The target is fungal sorting nexin-3.

Target sequence: MSGKREFKSFGSTEETMFSQHHKIPSTSEMYAEPENFLEIEVRNPKTHVPNGVDQRGMYTDYEIICRTNLPNFHKRASRVRRRYSDFEFFRKCLLKEISMLNNPRVVVPHLPGKIYLSNRFSDEVIEERRQGLNRWMQIVAGHPLLQSGSKTLIRFIEDDKFVG

Starting minibinder sequence: GPSLEEIAERSVEVIEELEKSGFNKEFVRALREAIRNGDKEEVKRLLEEWLPDDAGLVIEYLALDEISDEEFLEVARRFRALE

Folding the sequences together gives this model.
């Protein structure tokens, strides 16, 4: 018995797999560039209690997951954690960045601004804010002019700490 | 932006909402006193210490970064008349 297993029937299997996947693309499809994409989600809220059991200083942060083939981004996949105040600072930095560009006006929506004083750490309130931040993040990160021109957006999505 | 009267009304609303929700009484008392005294920086400090997720929203709602210290003294006078 040779040390190599010869499965010549794989030629037949390979042909079957090629037949299953052998749609011959048109010439234009053969040379088409992959579609640009950016997929982003705000998920996985976590509440932190810095003082142990004390309500003082309790906060929630969120995971931002991004996958993209856009050339401006340095990571094809990123995962960072951001709290609501990080989003506030990010929006301020974006507005400053946009104001310094002599480009068409880009409108950055307001963050979800509902103040949650009652039950602010209930699952329902946290989920409502997560959903609002998710919609907001998808609008901002999906904007073509920000995708191509905002270094602030890239840093917010990729850096461990967002400092501006 | 909101008028000084509107800011005073919003300040009363924030305190009432905190009291209604059973928030820490020492914090609410300190916050009320800071507003009554027109101490804008103490208001911000307390909000950031106790409500880090919402401090920015409350600061914006009360226009604390948009009005002067003298204007917040007028807010304090109006707040005392309303509460």
């Amino acid at each position: 018995m040779s040390g190599k297993r010869e499965f010549k029937s794989f030629g037949s299997t390979e042909e079957t797999m090629f037949s299953q996947h052998h749609k011959i693309p048109s010439t234009s499809e053969m040379y088409a560039e992959p579609e640009n994409f950016l997929e982003i989600e705000v998920r996985n809220p976590k509440t932190h209690v810095p003082n142990g059991v004390d309500q003082r200083g309790m906060y929630t942060d969120y995971e931002i997951i991004c996958r993209t083939n856009l050339p401006n981004f340095h990571k094809r996949a990123s995962r960072v954690r951001r709290r609501y105040s990080d989003f506030e600072f990010f929006r301020k930095c974006l507005l400053k960045e946009i104001s310094m560009l002599n480009n068409p006006r880009v409108v950055v929506p307001h963050l979800p601004g509902k103040i949650y004083l009652s039950n602010r750490f209930s699952d329902e309130v946290i989920e409502e804010r997560r959903q609002g931040l998710n919609r907001w993040m998808q609008i901002v990160a999906g904007h073509p002019l920000l995708q191509s021109g905002s270094k602030t957006l890239i840093r917010f999505i990729e850096d461990d700490k967002f400092v501006g | 932006g909101p008028s000084l009267e509107e800011i005073a009304e919003r300040s009363v609303e924030v305190i009432e909402e905190l009291e209604k929700s059973g928030f820490n009484k020492e914090f609410v008392r300190a916050l009320r006193e800071a507003i009554r005294n027109g101490d804008k920086e103490e208001v911000k400090r307390l909000l950031e210490e106790w409500l880090p997720d919402d401090a920015g929203l409350v600061i914006e709602y009360l226009a604390l970064d948009e009005i002067s210290d003298e204007e917040f003294l007028e807010v304090a006078r109006r707040f005392r008349a309303l509460e």

All complexes described here are computed models, and the binding outcomes drawn from them are predictions rather than measurements.

D54R, made in the starting design, gives much lower predicted affinity. The binder's loop residue Asp54 forms a salt bridge with target Arg129. Arginine gives this up, instead lying against target Tyr116, Leu117 and Phe121 and hydrogen bonding to the backbone of Tyr116 and Ser118. Binder Phe23 and Leu51 also lose target Arg120. A positive charge probably sits poorly near these target arginines, and Asp54 stays.

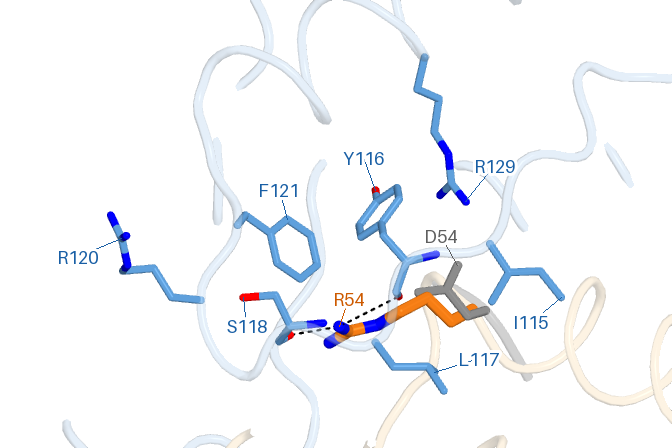
D54R, with the old side chain gray, the new one orange and target residues, including Tyr116, Leu117 and Arg129, blue. Throughout, dashed lines are the polar contacts of just the one model drawn; the discussion ignores those that don't recur across predictions.

D53E is predicted to be strongly deleterious. In the same binder loop, Asp53 rests against target Tyr59, hydrogen bonds to the backbone of Thr60, and uses its own backbone to bond with Arg129. The glutamate variant cannot be placed reliably. Since the charge is unchanged, the extra length may be what spoils the fit.

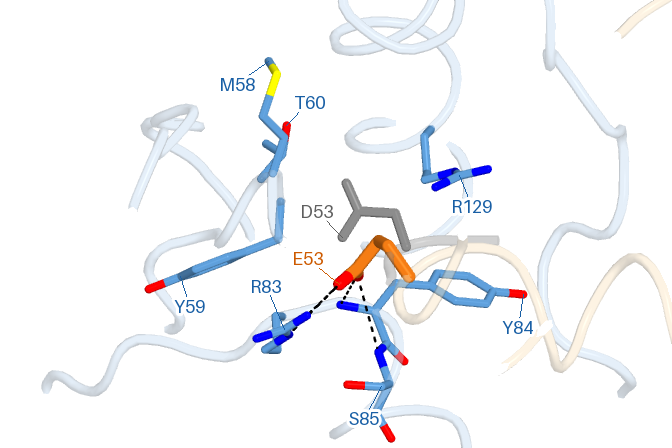
D53E with target Tyr59, Thr60, Arg83 and Arg129.

The V14I/F23R variant is expected to be a stronger binder. In the binder's first helix, Val14 only grazes target Leu117, whereas the larger isoleucine settles against it. At loop position 23, phenylalanine's contact with target Arg120 gives way to arginine's with Gln55. Better burial of the leucine is a plausible benefit, but neither replacement is tested alone. Both are carried forward.

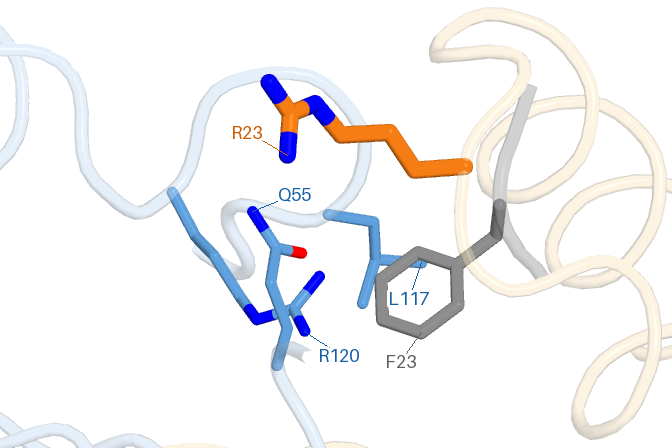
F23R with target Gln55, Leu117 and Arg120.

Y61V is disfavored by the calculation relative to this new best design so far. Tyr61, in the binder's fourth helix, lies against target Ile115, and so does valine. The smaller side chain may cover this hydrophobic residue less fully, although the contacts alone do not explain the difference.

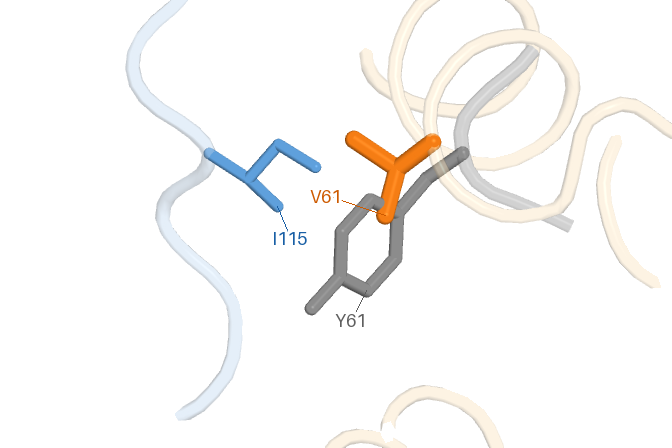
Y61V beside target Ile115.

With E49K, predicted affinity is lower. Glu49, in the binder's third helix, lies along target Arg56 and forms a salt bridge with it, while lysine finds no lasting partner. Reversing the charge likely turns an attraction into a repulsion, and glutamate is retained.

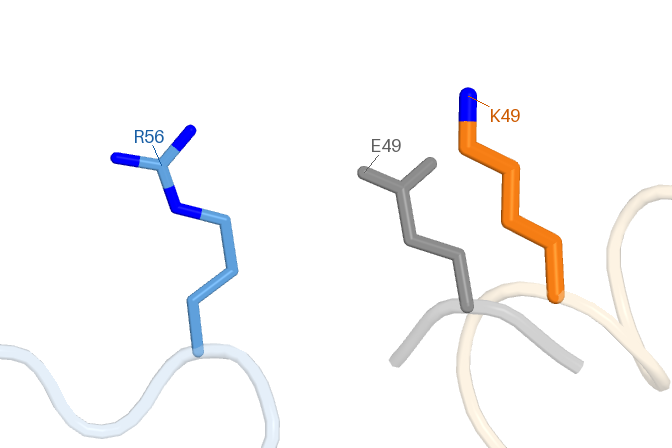
E49K and target Arg56.

R23D/V58I is predicted to be neutral. In the binder's loop, aspartate only brushes target Gln55, which Arg23 contacts more fully. In the fourth helix, isoleucine sits against target Ile115 and Leu117, which Val58 scarcely reaches. A loss and a gain may cancel, or both may matter little. Neither replacement is kept.

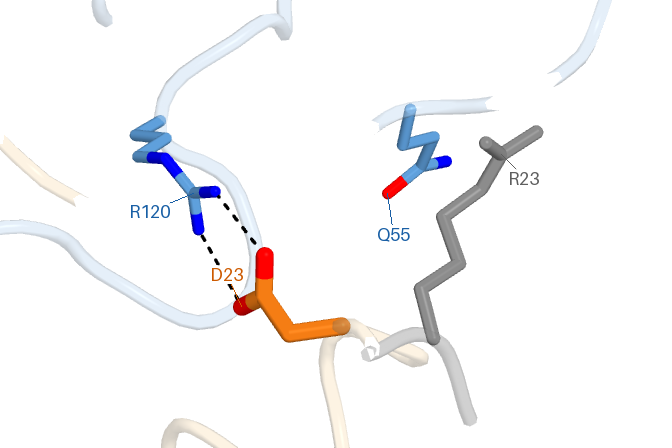
R23D with target Gln55 and Arg120, the earlier binder superimposed on the new pose.

The calculation favors N24D. The binder's loop residue Asn24 makes only glancing contact with target Gln55 and Arg120, whereas aspartate forms a salt bridge with Arg120. The benefit probably comes from adding a complementary charge with almost no change in size. This variant becomes the best design so far.

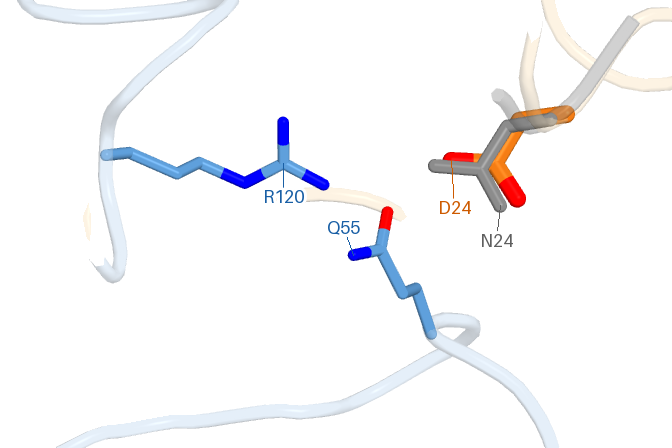
N24D with target Gln55 and Arg120.

E17M/P52H is expected to be a much weaker binder. In the first helix, methionine keeps Glu17's contact with target Leu117 and adds Ile115. In the loop, Pro52's contact with target Gly57 is exchanged for histidine lying against Arg56 and bonding to its backbone. The salt bridge between binder Asp24 and target Arg120 disappears. Losing proline's rigidity could unsettle the loop, but the effects of the two replacements cannot be separated.

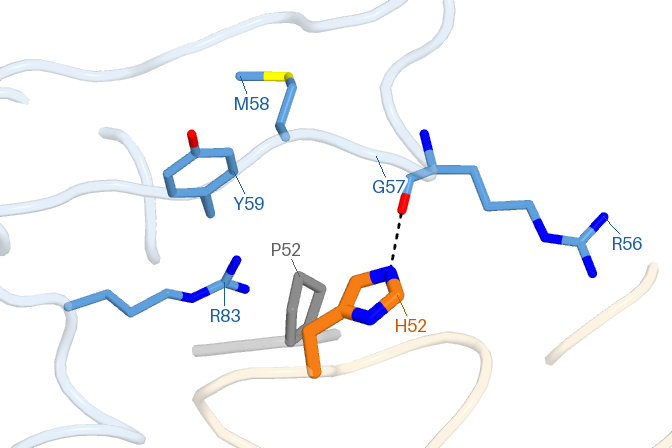
P52H with target Arg56, Gly57 and Tyr59.

R23Y lowers predicted affinity. Binder Arg23 touches target Gln55; tyrosine instead lies against Leu117 and Arg120, hydrogen bonding to Arg120 and to the Leu117 backbone. Meanwhile, binder Asp24 and Leu51 lose their hold on Arg120. Tyrosine may be competing with its neighbors for that arginine, at a cost that the new contacts do not repay.

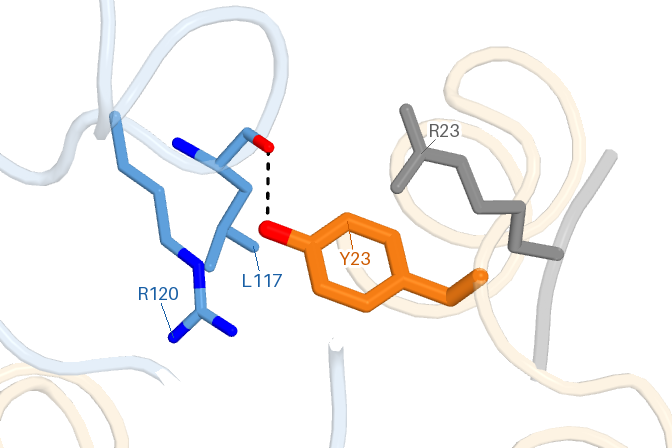
R23Y with target Leu117 and Arg120, the earlier binder overlaid on the new pose.

R78L leaves predicted affinity about the same. Neither side chain at this position in the binder's fifth helix engages the target consistently, which likely explains the indifference. A hydrogen bond appears between binder Arg23 and target Gln55 without evident benefit, and Arg78 stays.

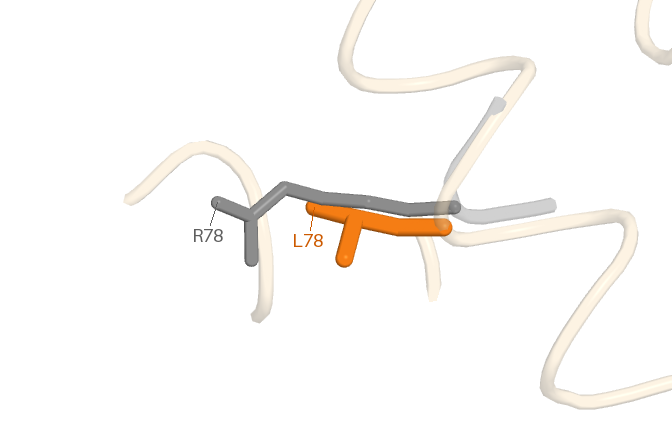
R78L, with no target residue near enough to be shown.

I14R is predicted to be deleterious. Arginine still meets target Leu117 from the first helix, and binder Glu17 gains hydrogen bonds to the nearby target backbone. However, binder Pro52 loses target Gly57, and Asp53 loses target Tyr59 and Thr60. A long, charged side chain may suit the leucine less well than isoleucine and alter how the distant loop is seated.

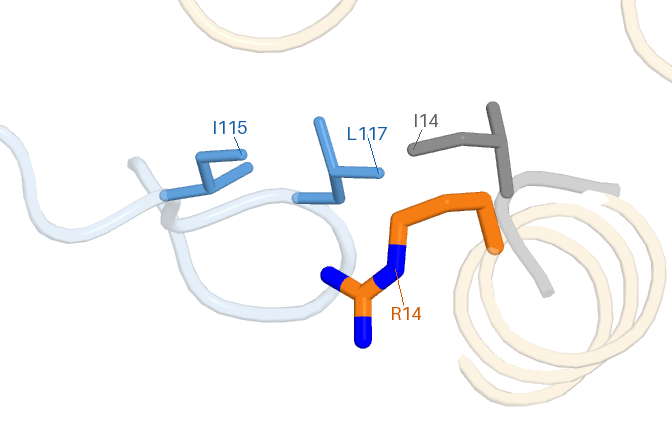
I14R with target Ile115 and Leu117.

R23I/P52V is strongly disfavored by the calculation. Both binder loop positions keep their target partners, Gln55 and Gly57 respectively. Around them, however, binder Asp24 loses its salt bridge to target Arg120, and Asp53 leaves target Tyr59 and Thr60 for Arg83. This fits a role for proline in positioning Asp53, though R23I may contribute.

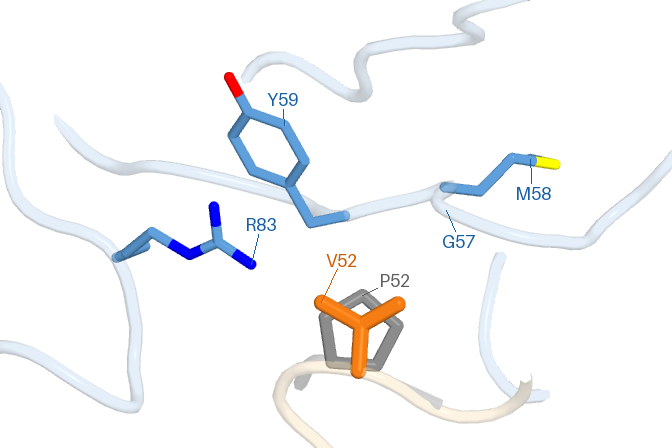
P52V with target Gly57, Met58, Tyr59 and Arg83.

The L18F variant is expected to be a weaker binder. Leucine and phenylalanine both contact target Leu117 from the first helix, so the contacts offer no clear explanation. The rigid aromatic ring may simply fit this space less well.

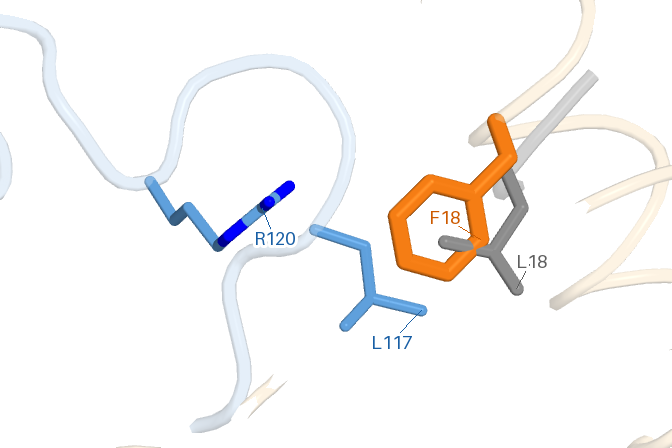
L18F with target Leu117 and Arg120.

With D54Y, predicted affinity is higher. The binder loop gives up its salt bridge to target Arg129, but tyrosine nestles among Ile115, Tyr116, Arg120 and Arg129, and the backbone of binder Asp53 gains a hydrogen bond to Arg129. An uncharged ring can cover both hydrophobic groups and arginine side chains, which apparently outweighs the lost charge pair. Tyr54 joins the best design so far.

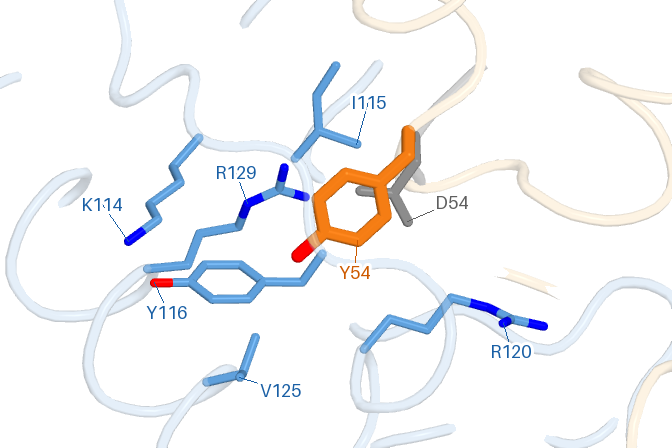
D54Y with target Ile115, Tyr116, Arg120 and Arg129.

L18A/D53E is predicted to be highly deleterious. Alanine in the first helix no longer reaches target Leu117, glutamate loses all of Asp53's contacts with target Tyr59, Thr60 and Arg129, and the binder shifts on the target. D53E was already strongly disfavored alone, so the added cost of trimming Leu18 is unknown.

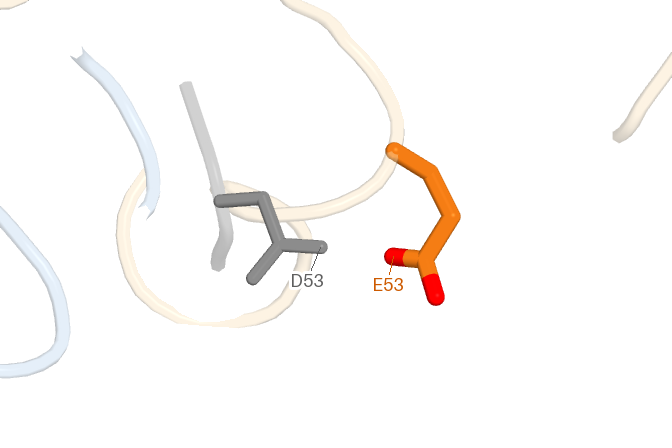
D53E, the earlier binder superimposed on the new pose, with no target residue close enough to draw.

V58D gives far lower predicted affinity. Val58 in the fourth helix touches target Ile115, whereas aspartate makes no stable contact. Binder Glu49 and Pro52 also lose target Gly57, and Glu26 loses its salt bridge to target Arg56. Placing a carboxylate against a hydrophobic patch is probably costly enough to rearrange the interface.

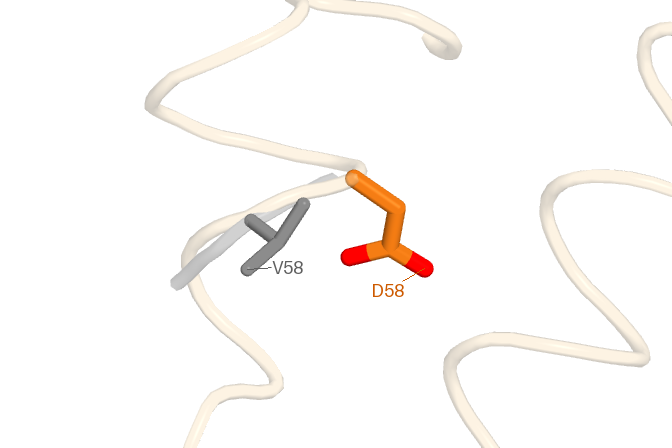
V58D, the earlier binder overlaid on the new pose, with no target residue within drawing range.

The calculation strongly disfavors E17Q. Glu17 in the first helix rests against target Leu117, but the variant docks differently, with glutamine against target Asp159, Lys161 and Val163 and bonded to the Lys161 backbone. The negative charge may help orient the binder toward the arginine-rich site, although the original contact does not explain so large a change.

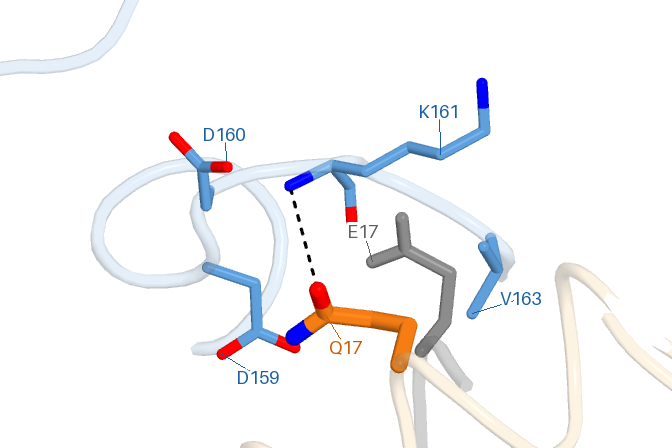
E17Q with target Asp159, Lys161 and Val163, the earlier binder superimposed on the new pose.

E17A/Y54E is expected to bind much more weakly. Alanine preserves the first helix's contact with target Leu117. Glutamate at loop position 54 forms a salt bridge with target Arg129 and touches Leu117 and Arg120, but lacks tyrosine's contacts with Ile115 and Tyr116. Binder Asp24 also loses target Arg120, and Val58 loses target Ile115. Removing the ring, removing Glu17's charge, or both could be responsible.

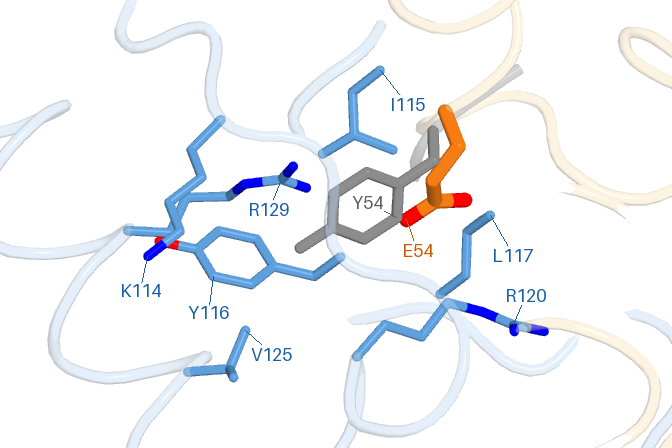
Y54E with target Ile115, Tyr116, Leu117, Arg120 and Arg129.

The best design overall is V14I/F23R/N24D/D54Y, with a confidently modeled interface and much higher predicted affinity than the starting design.

Final sequence: GPSLEEIAERSVEIIEELEKSGRDKEFVRALREAIRNGDKEEVKRLLEEWLPDYAGLVIEYLALDEISDEEFLEVARRFRALE

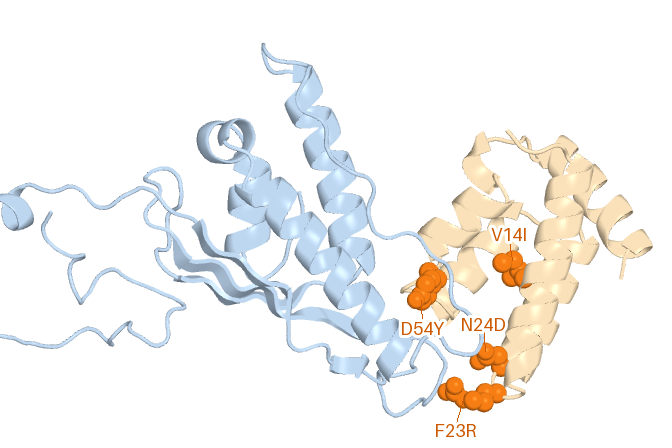
The whole final complex, with the target pale blue, the binder pale orange and side chains that differ from the start as orange spheres.

The predictions favor a binder that covers target Ile115 and Leu117 with well-fitted hydrophobic side chains: Ile14 and Leu18 from the first helix, and Leu57, Val58 and Tyr61 from the fourth. An aromatic Tyr54 extends this coverage to target Tyr116, Arg120 and Arg129. Around that patch they favor acidic residues, with binder Asp24 pairing with target Arg120, and binder Glu26 and Glu49 with target Arg56. They also favor keeping binder Glu17, along with Pro52 and the short Asp53, which fit against the target from Gly57 to Thr60.

The calculations argue against positive charge at binder positions 14, 49 and 54, aspartate at 58, glutamine at 17, a longer acid at 53, phenylalanine at 18, valine at 61 and tyrosine at 23. New contacts tend not to raise predicted affinity when they come at the expense of the salt bridge to target Arg120 or the seating of the binder's Pro52 and Asp53.